Side-chain changes in a minibinder against a Bacteroidota TIM barrel protein

The starting design was a 67-residue minibinder, modelled with its first helix lying against surface loops of a xylose isomerase-like TIM barrel domain-containing protein from Bacteroidota. All structures were predicted, and each outcome came from comparing computed interfaces, not from measurement.

Target sequence: MNRKAFLKTSLLAGGALLSGGAAFPAKPAAKAVPFKMKFSPEFGIFADVAGKDVADQIRWGYDNGFRAWENTYLIRRPVEEQEKISQTIQKLGMEFGQFVGVFSFDKATFAGRDQEAREKVLADMRASVEVAKRMNTKIIHNVLGKADPNLPWDFQMANAIELLKRAADIYEPHGMVMVMESMNHKINHAGMFLHTIPQAYALAKGAGSPSVKVLFDFYHVQIQEGNIIPTLDYAWDEIAYFQIGDTPGRNEPTSGEVNFKNVLQHIYDKGYRGFVGMEHGTSKPGKEGELLTLEAYRSIDPR

Starting design: MYDDLSEADKDSFIDFLFKLLFNGDLKKVGLDPDSDPDPDNMTPEELEAALRAFKEVMAKRGLEVDQ

Predicted structure:
């Protein structure tokens, strides 16, 4: 037994059956083996085991093998808190993934004709550059807004591409990448413009920029389209970010029907080393559900 | 009241609001599905309803919300 494997094996077992520490282990604890995949939890997903304080959650995640984080709603936090989060992540040698820069859920913006709304979207993108610098990340997630029911689909595609080219002008000088997510309009987001991966692919190709890429959310794709592996293979060169949620239920992997072990091994073997966000709930309440989530991610991490 | 929450509870509440937004669930807690659920932009009635729902969720998780 090599020394490195012995130490990590001895301490990993504690994470699967913790019956509830209220705080960080106070004693020197050997750290779990880091995940091969760059799984990036949302803050709060481990709050039952690690507590409400985000810095405590970050340290708990480090001790349990996580090396990245994401926070969709980061910009709603005070700047001083954003700085504290960024400093904590950097001190532990971790990475920060996506945050949302443009929260366009309520009306047609990218797809539509409202120039005032479209200029506000661009202003929000410019503001997101400073947030990305603060967080030491290159990834910004922008929501494209609703379809315009009074505008033919191909005109909506052209309108969105025009704005995405302007987004590229904003992000390219900083080496930043915006990602756009297809969101299912069957269950969660009625009326959303961007709801399939082929559509996102066409938008990214139309923008023609390394700074305009696709976020592939397995939960949304399974609900909207299925056919996950062939679809991600076709769109491969435009995908820059993945997110996990199982279906039914939008909970941890292994709680539903998607074969995440196979899918994650596939993208890993294709060379993917970017972020894999954890945007889901837990199938069991409390600490039990969070420990099952940790165990689930151990079980699907590629070889 | 929202202003009296600890920093950690404000963070959790903001995350709760935007999780509702991203899940398409704003209407389920009495929020306008077409609004930005930022606490700084909510009416007092909306904020009260959202805080009540948030406190129920946190209580079920065993995470007490401090005033």
């Amino acid at each position: 037994m090599n020394r490195k494997a012995f130490l990590k094996t001895s301490l990993l077992a504690g994470g699967a059956l913790l019956s509830g520490g209220a705080a960080f282990p106070a004693k020197p604890a050997a750290k779990a083996v880091p995940f091969k995949m760059k799984f990036s939890p949302e803050f709060g997903i481990f709050a039952d085991v690690a507590g409400k304080d985000v810095a405590d959650q970050i340290r708990w995640g480090y001790d349990n093998g996580f090396r990245a984080w994401e926070n969709t709603y980061l910009i709603r936090r005070p700047v001083e808190e954003q700085e504290k989060i960024s400093q904590t992540i950097q001190k532990l040698g971790m990475e920060f993934g996506q945050f949302v820069g443009v929260f366009s859920f309520d009306k047609a913006t990218f797809a539509g004709r409202d120039q005032e709304a479209r200029e506000k979207v661009l202003a929000d993108m410019r503001a997101s550059v400073e947030v990305a610098k603060r967080m030491n990340t290159k990834i910004i997630h922008n929501v494209l807004g609703k379809a315009d029911p009074n505008l033919p689909w191909d005109f909506q595609m052209a309108n969105a591409i025009e704005l995405l080219k302007r987004a590229a002008d904003i992000y390219e000088p900083h080496g930043m990448v915006m990602v756009m997510e297809s969101m299912n309009h069957k269950i969660n987001h009625a009326g959303m413009f961007l709801h399939t991966i082929p559509q996102a692919y066409a938008l990214a190709k139309g923008a023609g920029s390394p700074s305009v890429k696709v976020l592939f959310d397995f939960y949304h794709v399974q609900i909207q389209e299925g056919n996950i592996i062939p679809t991600l293979d076709y769109a491969w060169d435009e995908i820059a970010y993945f997110q996990i949620g199982d279906t039914p239920g939008r909970n941890e992997p292994t709680s539903g029907e998607v074969n995440f072990k196979n899918v994650l091994q596939h993208i890993y073997d294709k060379g993917y080393r970017g972020f894999v966000g954890m945007e889901h709930g837990t199938s069991k309440p409390g600490k039990e559900g969070e420990l099952l989530t940790l165990e689930a991610y151990r079980s699907i991490d590629p070889r | 009241m929202y202003d009296d929450l600890s920093e950690a509870d404000k963070d959790s509440f903001i995350d709760f609001l935007f999780k509702l937004l991203f899940n398409g669930d704003l209407k389920k807690v009495g929020l306008d599905p077409d609004s930005d659920p930022d606490p700084d932009n909510m009416t007092p009635e909306e904020l009260e309803a959202a805080l009540r729902a948030f406190k129920e969720v946190m209580a079920k998780r065993g995470l007490e919300v401090d005033q």

Along that helix, binder D11 and D15 paired with target R77, while binder F18, L21 and F22 met a largely hydrophobic surface. A binder loop brought D34, D36 and D38 to target K146 and R76, and the third helix lay near target D48 and K52. Each variant was built on the best design so far, the incumbent, and compared with it.

The first variant carried E64Y, at a binder loop residue whose backbone hydrogen-bonded to target K52. Swapped into the incumbent, the change did not appreciably alter predicted binding, and it was set aside. Tyrosine kept the same bond, which presumably depended little on the side chain.

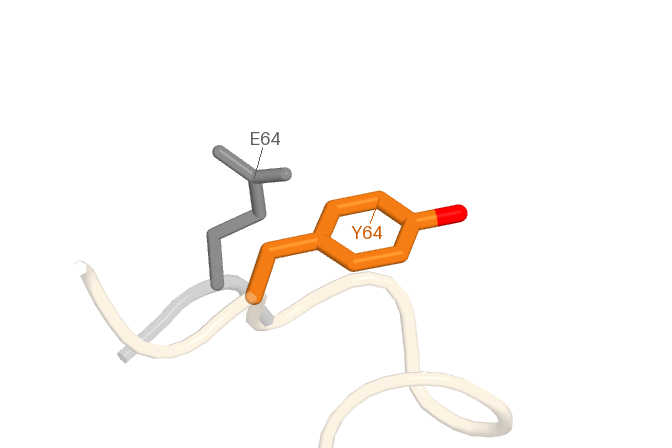
The binder mutation E64Y, with the old side chain in gray and the new in orange; target residues, blue in other close-ups, are too distant to appear. Here and below, any dashes link polar atoms that lie close in one sampled model; only those that persist from model to model count as bonds in the text.

D66E lengthened a binder side chain that only grazed target K52. The substitution was about neutral for predicted affinity and was not kept. E66 had no stable partner, and although the backbone of binder P37 gained a hydrogen bond to target Y73 and binder L63 settled against target D48, these brought no evident benefit.

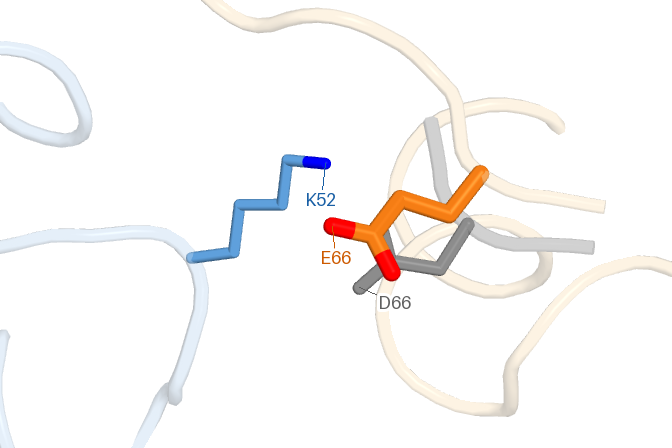
Binder D66E beside target K52.

F18A removed a first-helix ring that rested on target Y73. Introducing it raised predicted binding greatly, and the variant became the incumbent. Alanine sat against target T72 and Y73, binder L17 now reached Y73, and binder D15 hydrogen-bonded to target N71 while approaching the acidic target E42. The bulky ring had probably kept the helix from seating closely.

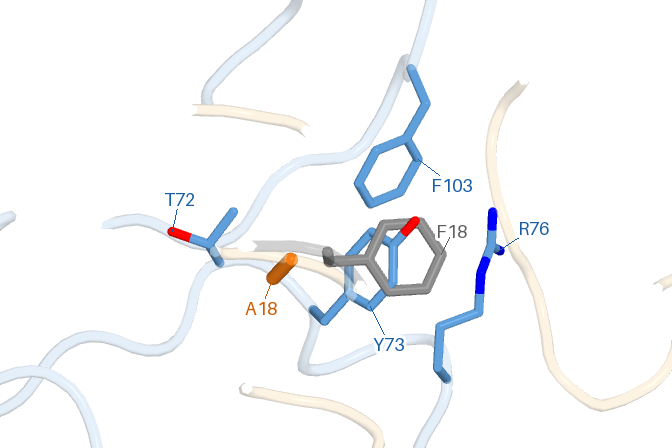
Binder F18A with target T72, Y73, R76 and F103.

F22Y added a hydroxyl to a binder ring lodged among target T72, V100, F103, F105, V143 and M183, with its backbone hydrogen-bonded to target H189 and R250. Under this mutation the modelled interface became far weaker, and F22 stayed. The variant could not be placed reliably, so its contacts were unknown, but a polar group would plausibly be costly to bury in so hydrophobic a pocket.

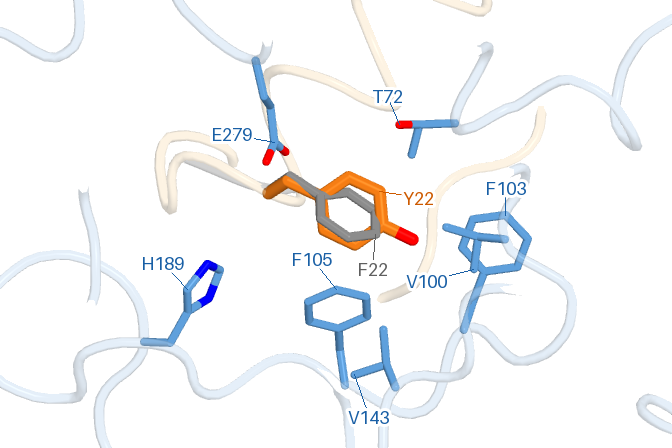
Binder F22Y, laid onto the earlier design's pose, among target T72, V100, F103, F105 and V143.

The next variant combined A18F, at the alanine touching target T72 and Y73, with F22K, at the ring in the hydrophobic pocket. Placed in the incumbent, the pair severely impaired predicted binding and was dropped. No dependable binding arrangement emerged. Phenylalanine had already fared much worse than alanine at position 18, so the share due to lysine was unclear, although a charge probably suited the pocket poorly.

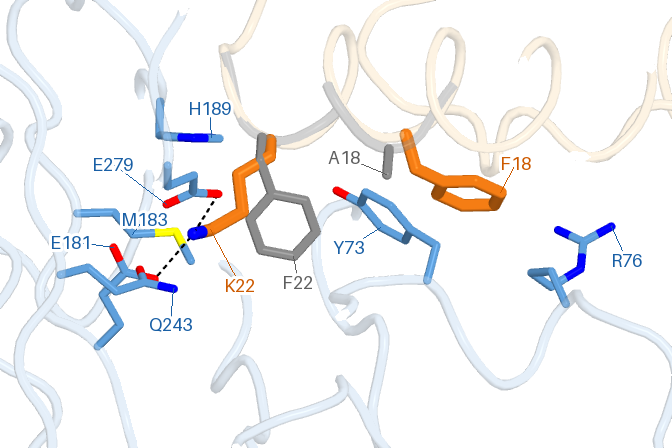
Binder A18F and F22K with target Y73, R76, E181, M183, H189 and E279.

K19T and D38E were made together; binder K19 brushed target H280 and G281, and binder D38 lay against target R76 in a salt bridge. The substitutions left expected affinity about the same, and neither was retained. T19 made no lasting contact, whereas E38 preserved both packing and bridge, suggesting that R76 could accept an acid of either length.

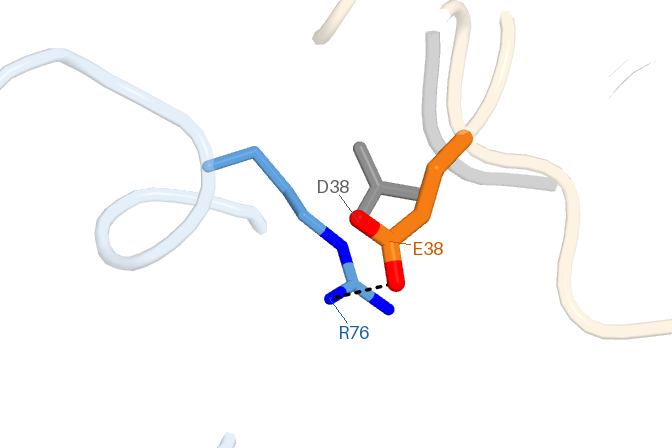
Binder D38E beside target R76.

D15Q neutralised a binder aspartate that formed a salt bridge with target R77, hydrogen-bonded to target N71 and lay near target E42. Introducing it lowered predicted binding sharply, and the incumbent stood. Glutamine kept the bond to N71 but lost the bridge, and binder L17 came away from target Y73. Pairing with R77 apparently outweighed any repulsion from E42.

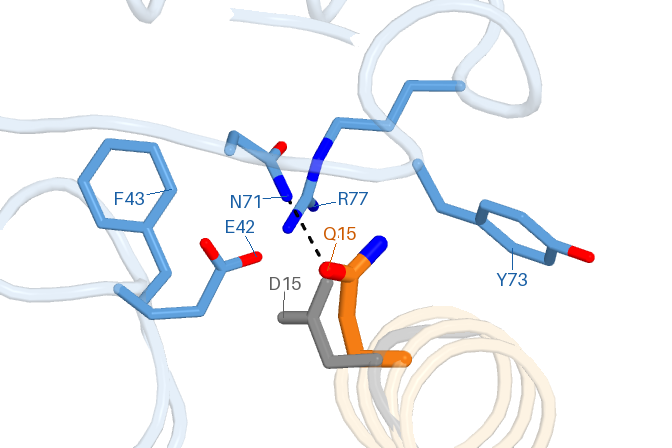
Binder D15Q with target E42, F43, N71, Y73 and R77.

Another variant paired K19F with N23F. Binder K19 skimmed target H280 and G281, while binder N23 hydrogen-bonded to target R250 and, through its backbone, to target N188. Under these mutations the computed interface became neither clearly stronger nor weaker, and they were not adopted. F19 only grazed target E42 and H280. F23 kept the backbone bond and exchanged the other for packing against target R250, E279 and H280, perhaps an even trade, though the two mutations could also have offset each other.

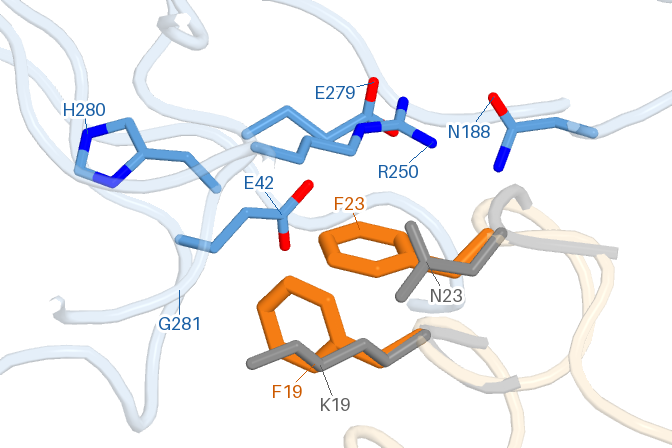
Binder K19F and N23F with target E42, N188, R250, E279, H280 and G281.

A18G removed the binder methyl group that touched target T72 and Y73. Swapped into the incumbent, it boosted predicted binding and was carried forward. Glycine made only glancing contact with Y73, while binder E7 gained a salt bridge to target K84 and binder D15 was no longer close to target E42. Glycine usually destabilises a helix, but the progression from phenylalanine through alanine to glycine suggested that clearance mattered more here.

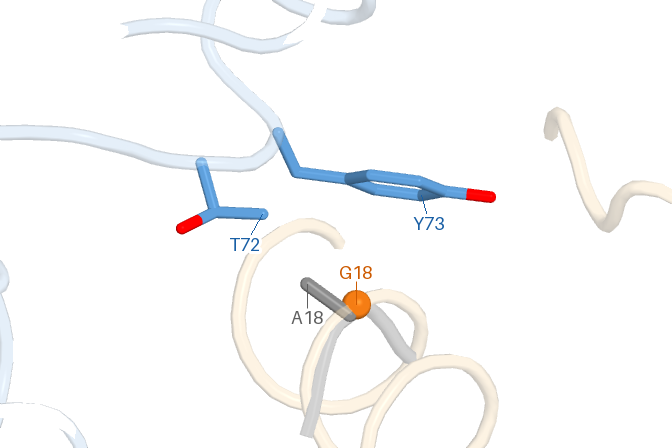
Binder A18G beside target T72 and Y73.

F22Y was then tried alongside G18, where binder F22 still occupied the pocket lined by target V100, F103, F105, V143 and M183. The substitution greatly reduced predicted affinity and was discarded. Tyrosine lay against target T72 and E279 and kept the backbone bond to target H189, but lost the hydrophobic lining and the bond to target R250. The pocket seemed unable to accommodate the hydroxyl.

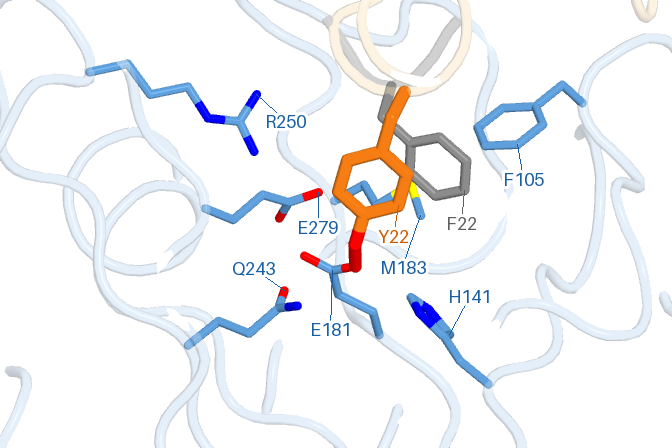
Binder F22Y with target F105, H141, E181, M183, R250 and E279.

I14R replaced a binder isoleucine nestled against target Y73, R76 and R77. Introducing it lowered computed binding by a wide margin, so I14 remained. Arginine still touched R76 and hydrogen-bonded to its backbone, but left Y73 and R77. Binder L17 also lost Y73, and binder E7 parted from target E81 and K84. A long cation beside two target arginines probably unsettled this stretch of helix.

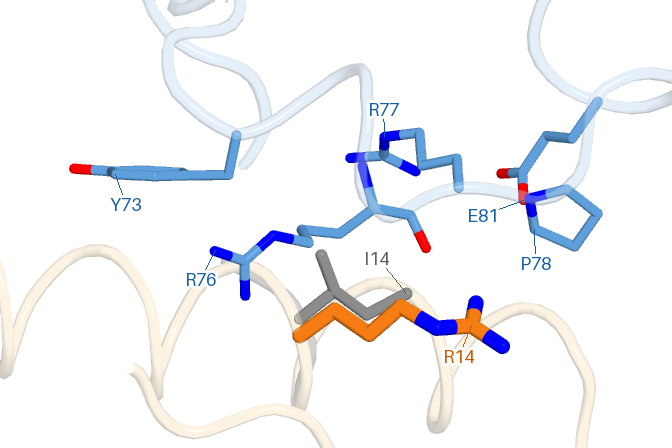
Binder I14R with target Y73, R76, R77, P78 and E81.

N23F was next combined with D36S. Binder N23 bonded to target N188 and R250, while binder D36 formed a salt bridge with target R76, hydrogen-bonded to target Y73 and touched target F103. Under the pair the modelled interface became stronger, making this variant the incumbent. F23 again lay against target R250, E279 and H280, with its backbone bond to N188 intact. S36 gave up the bridge and the Y73 bond, stayed on F103, and hydrogen-bonded to R76 through side chain and backbone; the backbone of binder P37 also bonded to R76. Since N23F had made little difference alongside K19F, a better fit of the loop around R76 was a plausible cause, but neither mutation was tested alone.

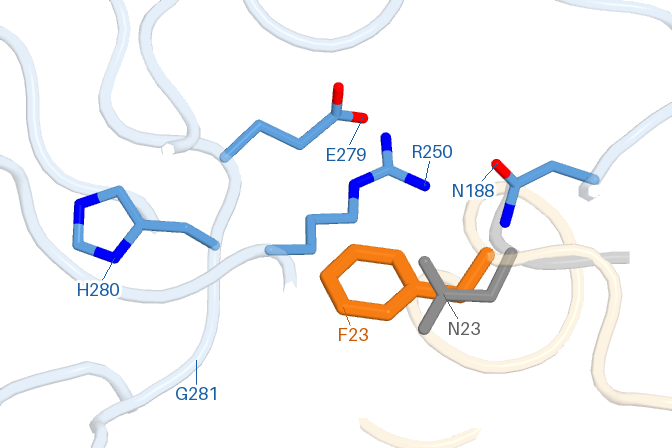
Binder N23F with target N188, R250, E279, H280 and G281.

E64D shortened the binder residue whose backbone bonded to target K52. In the incumbent, the change did not noticeably alter predicted binding and was not taken up. The bond persisted, as it had with tyrosine, again implying that the side chain mattered little.

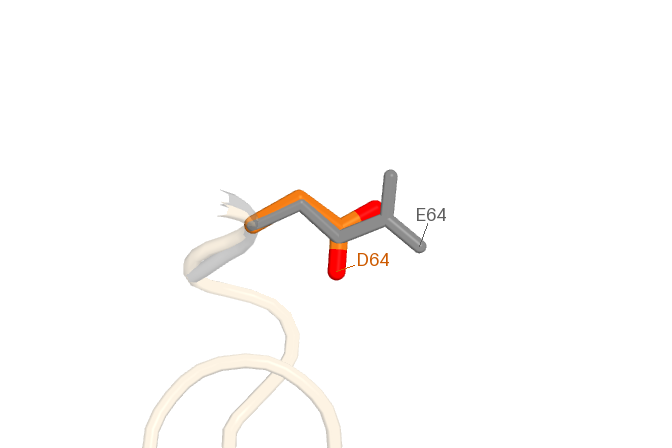
Binder E64D, with no target residue near enough to be drawn.

D66G removed the binder side chain at the edge of target K52. The substitution was essentially neutral for expected affinity, and D66 was kept. Glycine held no persistent contact, though binder D15 gained packing against target F43. As with glutamate, the position appeared too peripheral to matter.

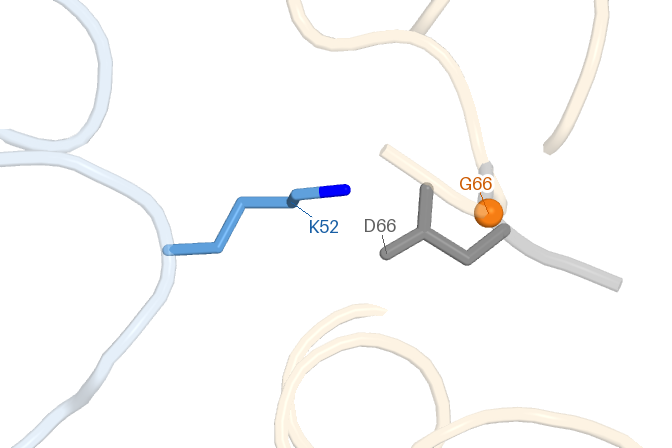
Binder D66G beside target K52.

The best design overall carried F18G, N23F and D36S, and was predicted to bind far better than the start.

Final design: MYDDLSEADKDSFIDFLGKLLFFGDLKKVGLDPDSSPDPDNMTPEELEAALRAFKEVMAKRGLEVDQ

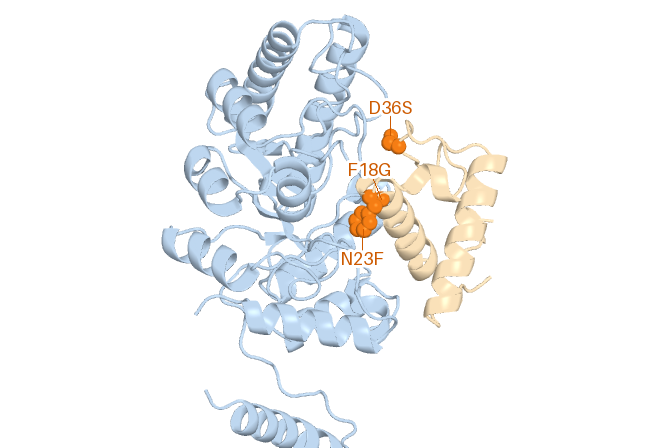
The whole final complex, with the target pale blue, the binder pale orange and the side chains that differ from the start as orange spheres.

Against this target, the predictions favored a closely seated first helix. On the binder, that meant phenylalanine at 22 for the hydrophobic pocket, minimal bulk at 18, isoleucine at 14 against target Y73, R76 and R77, and aspartate at 15 to pair with R77. Binder L17 and L21 extended the packing around target Y73, although neither was varied. Phenylalanine at 23 and serine at 36 were favored as a pair, and either acid at 38 maintained the bridge to target R76.

Binder positions 19, 64 and 66 appeared tolerant of the changes tried but offered no predicted gain. The predictions argued against a large ring at 18, a hydroxyl or probably a charge at 22, arginine at 14, and loss of the negative charge at 15.